# Mutations in a nanobody modelled against glutathione S-transferase GstB

The target is glutathione S-transferase GstB from Gammaproteobacteria, possibly a single domain of it: MKLYTIVGSPNSRKVLAVIDHIGLDVEVEYLDLAAGDTQQPGYMALNPNAMVPTLVDGDLTLWESNAIIQYIADKAGADELYPKDLAQRADIARWQCW

The starting binder is a nanobody of 123 residues: QVQLQESGGGLVQAGGSLRLSCTTSGLGSNLLAISWFRQAPGEEREFVGAIFIRLGKADYADSVKGRFTISRDNAKNTFYLQMNSLKTEDTAVYYCAANLSDPDNPYLQRRYWGQGTQVTVSS

Folding the sequences together gives this model.
């Protein structure tokens, strides 16, 4: 699982914060907007909208920060995060509202 | 269902040319891009070039720009990779891939791969 992001993006900071909170092992690649990294054809072949953050998981690609947060929470075993730990469920909801 | 199959690989001398084909089925109106990738033994899969359907435009990795061209046959559901001025470092298994948007989730795309075709460039 790989996350494409840029330094200082508020949307990417939400995703990174959730990754860190869950302790999920995600490879993070920082792109350089000034160098035009999101406009390179290799990146545009992943995300034709040339946006960050972008999450790649095998053959799937997601490109909206709240959609990414929901996906990684569900993949990390939502049973451990939602049904039986009210503190963890509250924490996830706070991240989505951030 | 979505299927992609590459063909046209083989052995070619350095400086020569080869045309690969990617025959497609099941793509529909959700197609965003057709891409070519390559993988040499022991290496990661490397982007070669793509045609972006909505832009109507192709673009390429720097290592192949000016030598490789992607085109489409309107009648045959087939995309081509024309490879000219081939070098020994172009030796790899070549894959075509299609990125489709998910009809039920606007934030989700799925990539589909062909099986690959071997290109060997001899000195």
């Amino acid at each position: 699982m790989k996350l494409y992001t840029i330094v200082g993006s508020p949307n990417s900071r939400k995703v990174l914060a959730v990754i860190d909170h869950i302790g999920l092992d995600v490879e993070v690649e920082y792109l350089d907007l000034a160098a035009g990294d999101t406009q390179q054809p290799g990146y545009m072949a992943l995300n034709p909208n040339a946006m960050v953050p972008t999450l790649v998981d095998g053959d799937l690609t997601l490109w909206e920060s709240n959609a990414i947060i929901q996906y990684i929470a569900d993949k990390a075993g939502a049973d451990e995060l939602y049904p039986k730990d009210l503190a963890q469920r509250a924490d996830i909801a706070r991240w989505q509202c951030w | 269902q979505v299927q992609l199959q590459e063909s046209g690989g083989g052995l070619v001398q350095a400086g020569g040319s080869l045309r690969l084909s990617c025959t497609t089925s099941g793509l529909g109106s959700n197609l965003l891009a057709i891409s070519w990738f390559r993988q040499a033994p022991g290496e990661e899969r490397e982007f070669v070039g793509a045609i972006f359907i909505r832009l109507g435009k192709a673009d390429y990795a720097d290592s192949v720009k000016g030598r490789f061209t992607i085109s489409r046959d309107n009648a045959k559901n087939t995309f081509y990779l024309q490879m000219n001025s081939l070098k020994t470092e172009d030796t790899a298994v070549y894959y075509c891939a299609a990125n489709l948007s998910d009809p039920d989730n606007p934030y989700l795309q799925r990539r589909y791969w062909g099986q690959g075709t071997q290109v060997t460039v001899s000195s």

The target site of interest comprises helical residues (Pro41, Gly42, Met44, Ala45, Leu46 and Ala67), a strand (Leu60 to Trp63) and loop residues (Asn47 to Asn49, Asp59 and Glu64). Numbering is sequential along each chain and follows no antibody scheme.

All structures here are computer models, and all effects on binding are predicted from them rather than measured. Each variant is built on and compared with the baseline, the best design up to that point. The first baseline is the starting nanobody, which the modelling cannot place reliably on the target.

## Asp59Thr/Asn99Arg

If Asp59Thr/Asn99Arg is made, binding is predicted to be poorer. The pair removes a negative charge from CDR2 and adds a positive one to CDR3. Neither baseline nor variant docks convincingly, so no contact explains the difference.

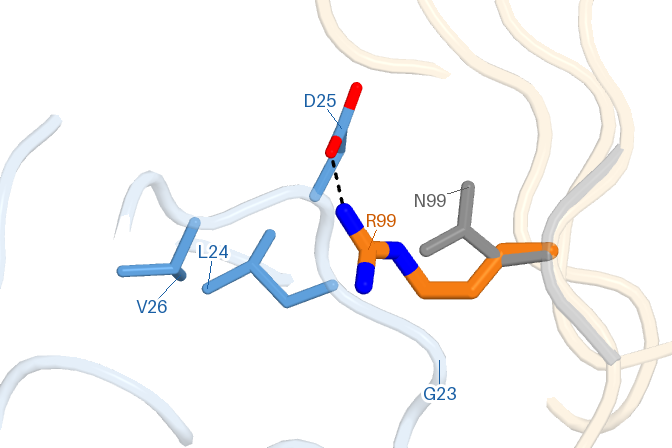
Asn99Arg near target Gly23 to Val26, with the old binder laid onto the new pose; in close-ups the old side chain is gray, the new one orange and target residues blue. Dashes in these pictures mark polar contacts in a single prediction; some don't hold up in repeat predictions, and the text doesn't count them.

## Arg110Glu

The Arg110Glu variant seems, in the model, to bind less strongly than the baseline. This charge reversal in CDR3 leaves the nanobody's placement uncertain, and the cause of the decline cannot be traced.

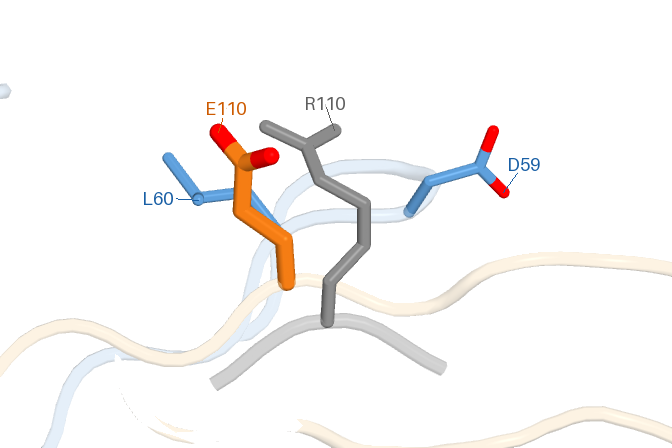
Arg110Glu with target Asp59 and Leu60.

## Arg110Gln

For Arg110Gln, the prediction is a setback. Glutamine is polar but neutral, and the binding mode is still unresolved. Both replacements remove a positive charge, which may matter, though no contacts support that inference.

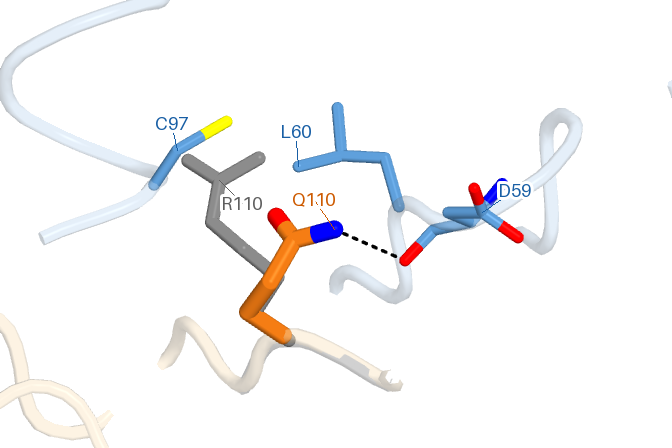
Arg110Gln with target Asp59, Leu60 and Cys97, the old binder laid onto the new pose.

## Leu108Glu

With Leu108Glu, binding is expected to be poorer. A hydrophobic CDR3 side chain becomes a carboxylate, which is generally costly to bury, but there is no dependable interface against which to check this explanation.

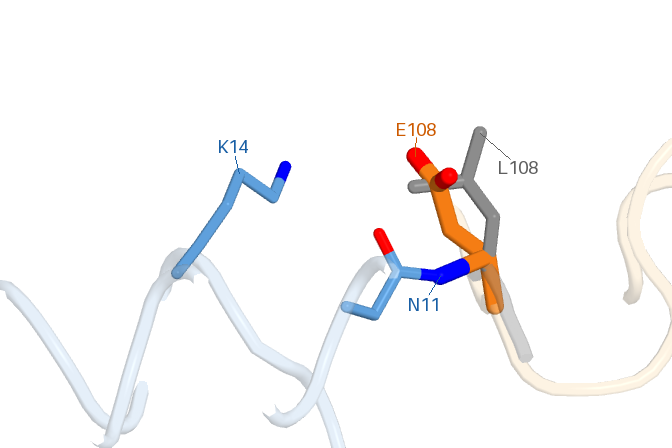
Leu108Glu with target Asn11 and Lys14, the old binder laid onto the new pose.

## Asn99Leu

The Asn99Leu variant appears, by computation, to bind far more strongly than the baseline. The nanobody now takes up a defined position, with its CDR3 Leu99 resting against target Pro48. Leucine is close to asparagine in size but has no amide needing hydrogen-bond partners, so it plausibly suits the nonpolar proline ring better. This variant becomes the baseline.

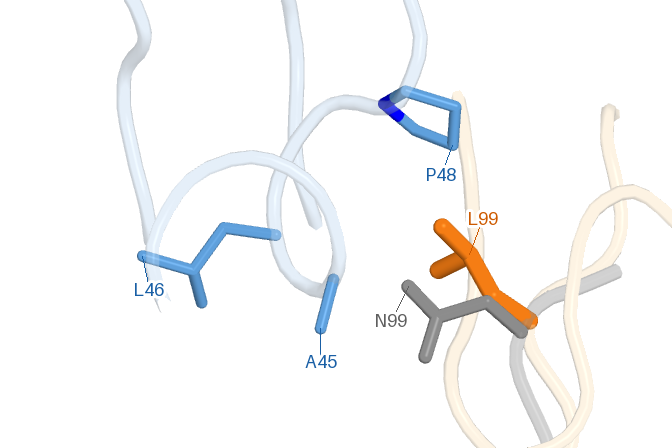
Asn99Leu with target Ala45, Leu46 and Pro48.

## Phe52Arg/Leu99Met

The predicted result of Phe52Arg/Leu99Met is a large setback. In the baseline, Phe52 of CDR2 lies against target Met44 and Ala45, while Leu99 meets Pro48. The variant has no reliable placement. A charged arginine seems ill suited to this nonpolar surface, and methionine is more flexible than leucine, but their effects cannot be separated.

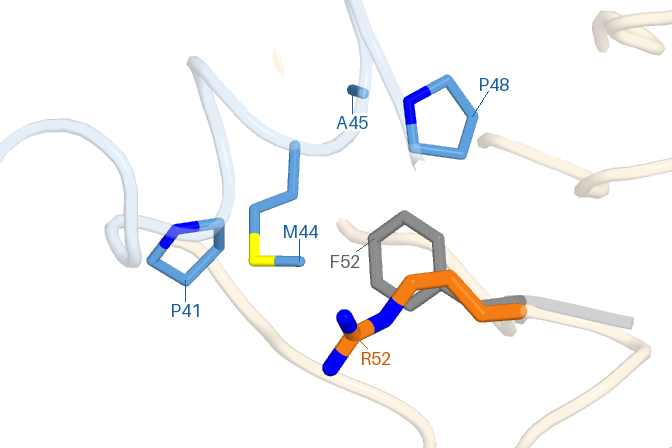
Phe52Arg with target Pro41, Met44, Ala45 and Pro48.

## Asp59Gly/Tyr107Leu

If Asp59Gly/Tyr107Leu is introduced, predicted binding is poorer. The binder's Asp59 sits against target Pro41, which glycine only grazes. In CDR3, Leu107 preserves the tyrosine's backbone hydrogen bond to target Trp63 and its packing with Trp63 and Glu64, but does not reach Ala67. Both smaller residues cover less of the target, and either could account for the decline.

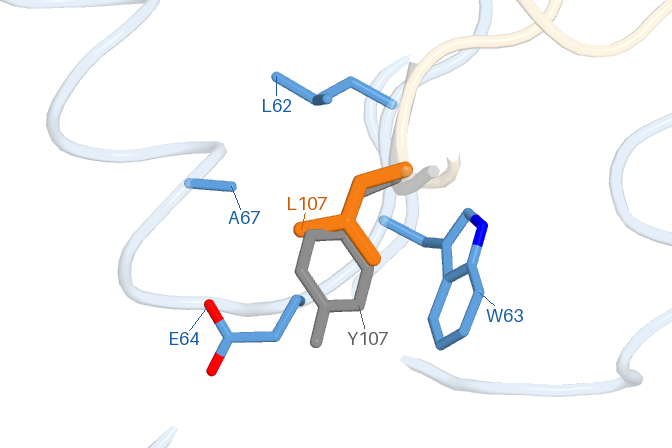
Tyr107Leu with target Leu62, Trp63, Glu64 and Ala67.

## Leu55Asn/Leu99Gln

It seems from the model that Leu55Asn/Leu99Gln binds less strongly than the baseline. Position 55 in CDR2 loses its faint contact with target Met44. Gln99 exchanges packing on target Pro48 for a hydrogen bond to the backbone of Leu46, while the binder's Leu32 settles against Pro48. These new contacts apparently do not compensate for replacing two leucines with polar residues.

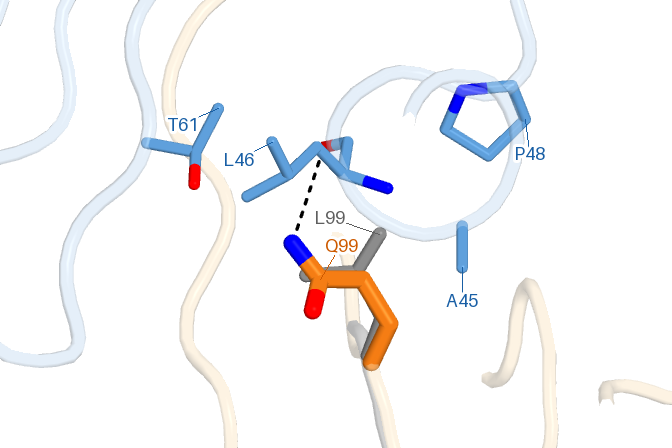
Leu99Gln with target Ala45, Leu46, Pro48 and Thr61.

## Pro106Ile/Arg111Asp

Pro106Ile/Arg111Asp amounts to a large computed setback. In the baseline CDR3, Pro106 brushes target Trp63, and Arg111 donates a hydrogen bond to the backbone of target Ala45 while pairing backbone to backbone with target Asp59. The variant docks differently, with Ile106 against target Val18, His21 and Leu81, and Asp111 in a salt bridge with Arg13. Losing the arginine's donor groups or the proline's rigidity could each undermine the original arrangement.

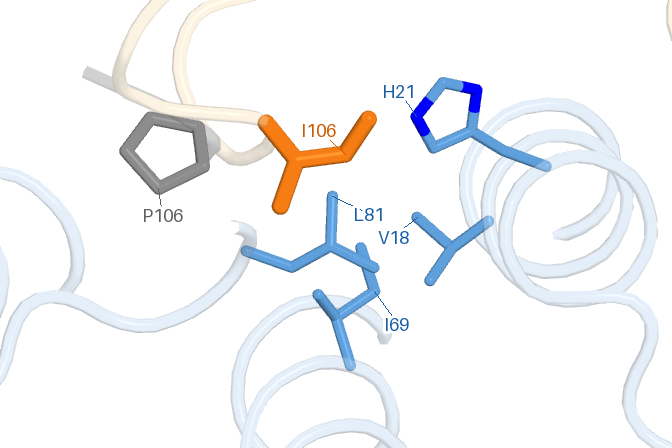
Pro106Ile with target Val18, His21, Ile69 and Leu81, the old binder laid onto the new pose.

## Phe52His/Arg110Met

If Phe52His/Arg110Met is made, binding is predicted to be much poorer. The baseline packs Phe52 on target Met44 and Ala45, and Arg110 on Leu60, whereas the variant cannot be positioned with confidence. Histidine offers a smaller, more polar ring, and methionine lacks arginine's charge. Either change may be responsible.

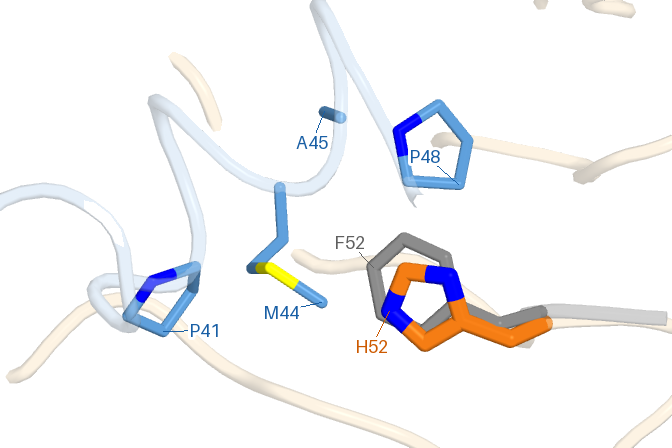
Phe52His with target Pro41, Met44, Ala45 and Pro48.

## Leu32Pro/Leu55Asn

The Leu32Pro/Leu55Asn variant appears to bind far less strongly in the model. Leu32 in CDR1 and Leu55 only skim target Pro48 and Met44, respectively, yet the variant loses its defined placement. Since Leu55Asn retained an interface alongside Leu99Gln, distortion of CDR1 by proline is a reasonable, though unisolated, explanation.

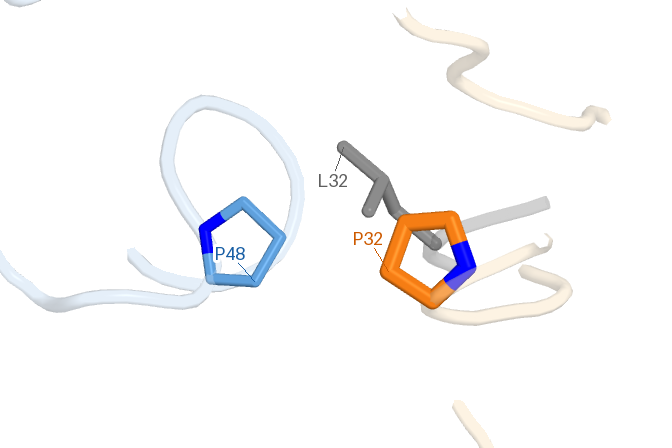
Leu32Pro with target Pro48.

## Asp102Ser

For Asp102Ser, the prediction is a neutral change. Neither side chain at this CDR3 position makes a lasting contact with the target, which is consistent with the charge being dispensable. The baseline keeps its aspartate.

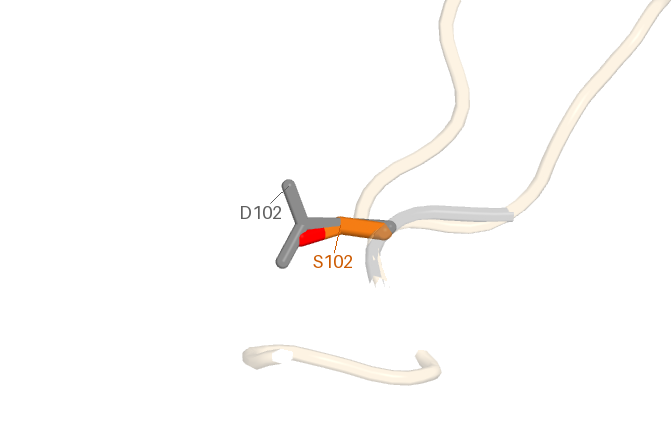
Asp102Ser, with no target residue close enough to be drawn.

## Leu99Phe/Arg111Lys

With Leu99Phe/Arg111Lys, binding is expected to be much poorer. The variant has no dependable pose, leaving no support for the former contacts of Leu99 with target Pro48 and of Arg111 with target Ala45 and Asp59. Phenylalanine may be too bulky, or lysine may not reproduce arginine's hydrogen-bond geometry. Preserving hydrophobicity and charge is evidently insufficient for this pair.

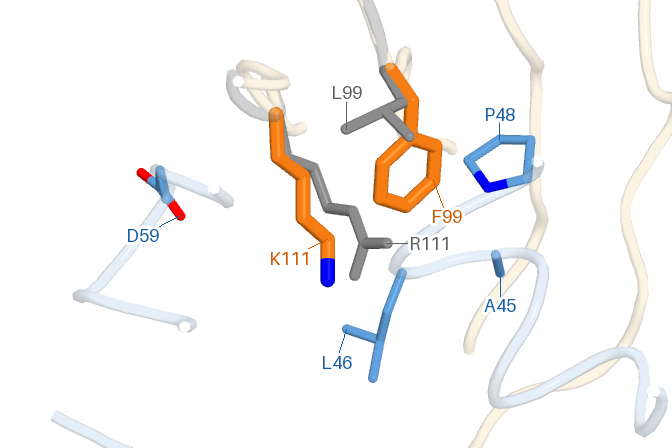
Arg111Lys and Leu99Phe with target Ala45, Leu46, Pro48 and Asp59, the variant laid onto the earlier design's pose.

## Ile34Leu/Gln109Phe

The Ile34Leu/Gln109Phe variant seems, by computation, to bind more strongly than the baseline. Position 34 in CDR1 has no persistent target contact before or after. In CDR3, Phe109 retains the glutamine's backbone hydrogen bond to target Thr61 and adds packing against Asn47, Pro48, Thr61 and Trp63. The binder's Phe52 also gains contact with target Pro41.

The new ring bridges the target's loop and strand, a plausible source of the gain, although an indirect contribution from Leu34 cannot be excluded. Both mutations join Asn99Leu in the baseline.

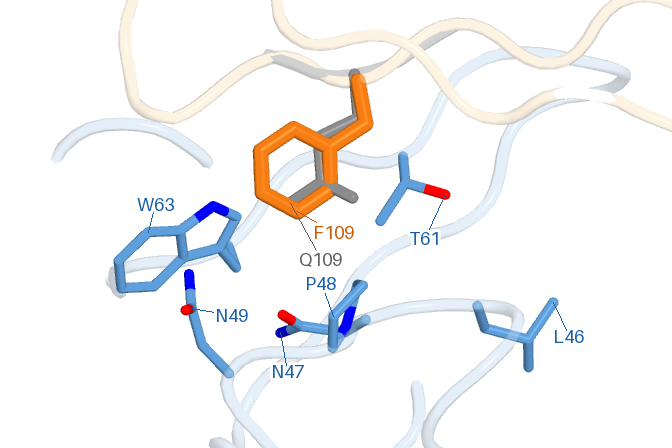
Gln109Phe with target Leu46, Asn47, Pro48, Asn49, Thr61 and Trp63.

## Arg110Tyr

The predicted result of Arg110Tyr is a large setback. Arg110 lies along target Leu60, and with tyrosine the complex is no longer reliably defined. The arginine's flexibility, or its charge near target Asp59, may matter, but its packing contact alone does not explain so large an effect.

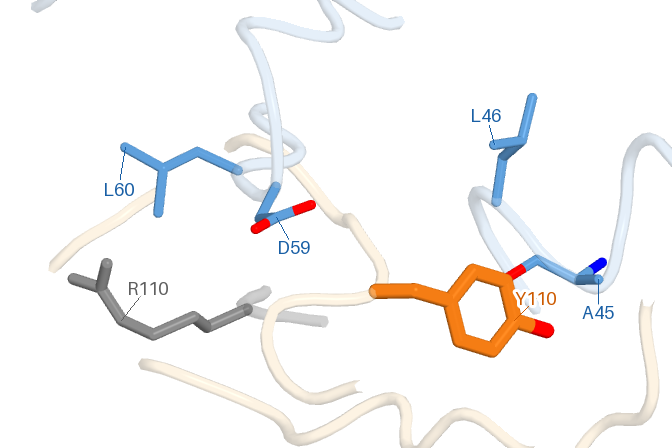
Arg110Tyr with target Ala45, Leu46, Asp59 and Leu60, the variant laid onto the earlier design's pose.

## Phe52Tyr

If Phe52Tyr is made, predicted binding is much poorer. Phe52 covers target Pro41, Met44 and Ala45, whereas Tyr52 keeps only Met44 and meets Pro48 instead. The sole chemical difference is a hydroxyl group, suggesting that this patch accommodates added polarity or length poorly.

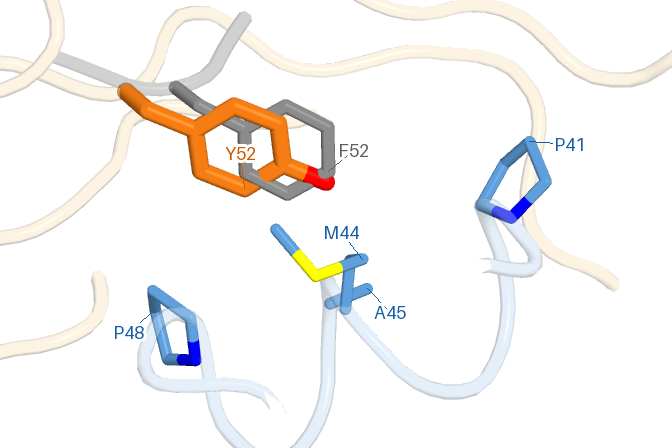
Phe52Tyr with target Pro41, Met44, Ala45 and Pro48.

## Leu32Gln/Arg110Tyr

It seems from the model that Leu32Gln/Arg110Tyr binds less strongly than the baseline. Gln32 grazes target Pro48 as leucine does, and Tyr110 keeps the contact with Leu60 while adding Lys84. The binder's Asn105 now hydrogen-bonds to the backbone of target Ala87 and packs against Asp91, and its Tyr107 meets target Arg94. The decline is milder than with Arg110Tyr alone, for reasons the contacts leave unclear, but these additions outside the main site bring no net benefit.

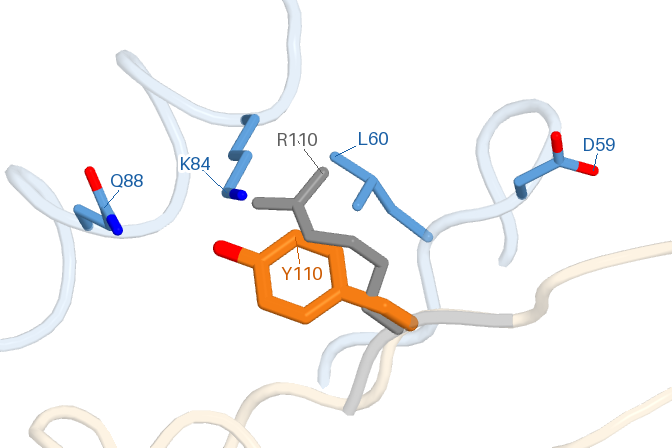
Arg110Tyr with target Asp59, Leu60, Lys84 and Gln88, the old binder laid onto the new pose.

## The resulting design and the requirements of the site

The best design carries Ile34Leu/Asn99Leu/Gln109Phe: QVQLQESGGGLVQAGGSLRLSCTTSGLGSNLLALSWFRQAPGEEREFVGAIFIRLGKADYADSVKGRFTISRDNAKNTFYLQMNSLKTEDTAVYYCAALLSDPDNPYLFRRYWGQGTQVTVSS

It is predicted to bind far better than the starting nanobody, with moderate confidence in the modelled interface.

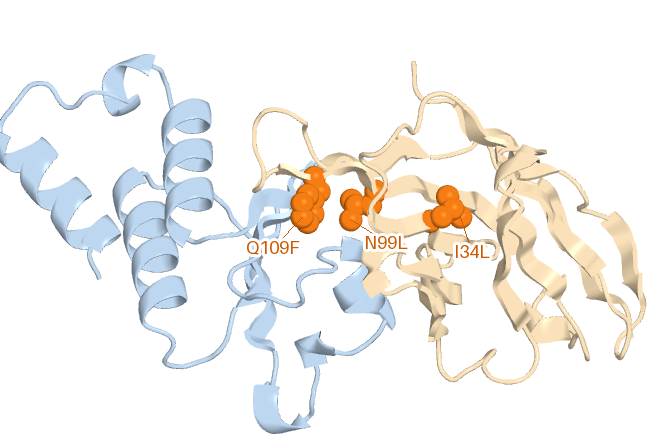
The whole final complex, with the target pale blue, the binder pale orange and side chains that differ from the start as orange spheres.

The predictions favor nonpolar coverage of the target's helix and adjoining loop. The binder's framework Phe47 covers target Pro41, Gly42 and Ala45, its Phe52 covers Pro41, Met44 and Ala45, and its Asp59 adds contact with Pro41. Phenylalanine is preferred at binder position 52, where even tyrosine fares badly. Against target Pro48, the clearest gain comes from leucine at position 99, although the alternatives to it, other than the original asparagine, appear only in double mutants.

Along the target strand, the models favor CDR3 backbone pairing reinforced by large side chains. The binder's Tyr107, Phe109 and Arg111 pair with target Trp63, Thr61 and Asp59, respectively. The two aromatic rings extend the packing, Leu108 covers target Leu60 and Leu62, and Arg110 also rests on Leu60. Arg111 reaches the backbone of target Ala45, and framework Trp113 hydrogen-bonds to target Asp59.

The predictions therefore favor keeping both arginines and avoiding polar residues at binder positions 52 and 99. With less certainty, because the evidence comes from paired mutations, they also argue against proline at 32 and smaller side chains at 59 and 107. Position 102, which makes no lasting target contact, tolerates serine with no predicted gain.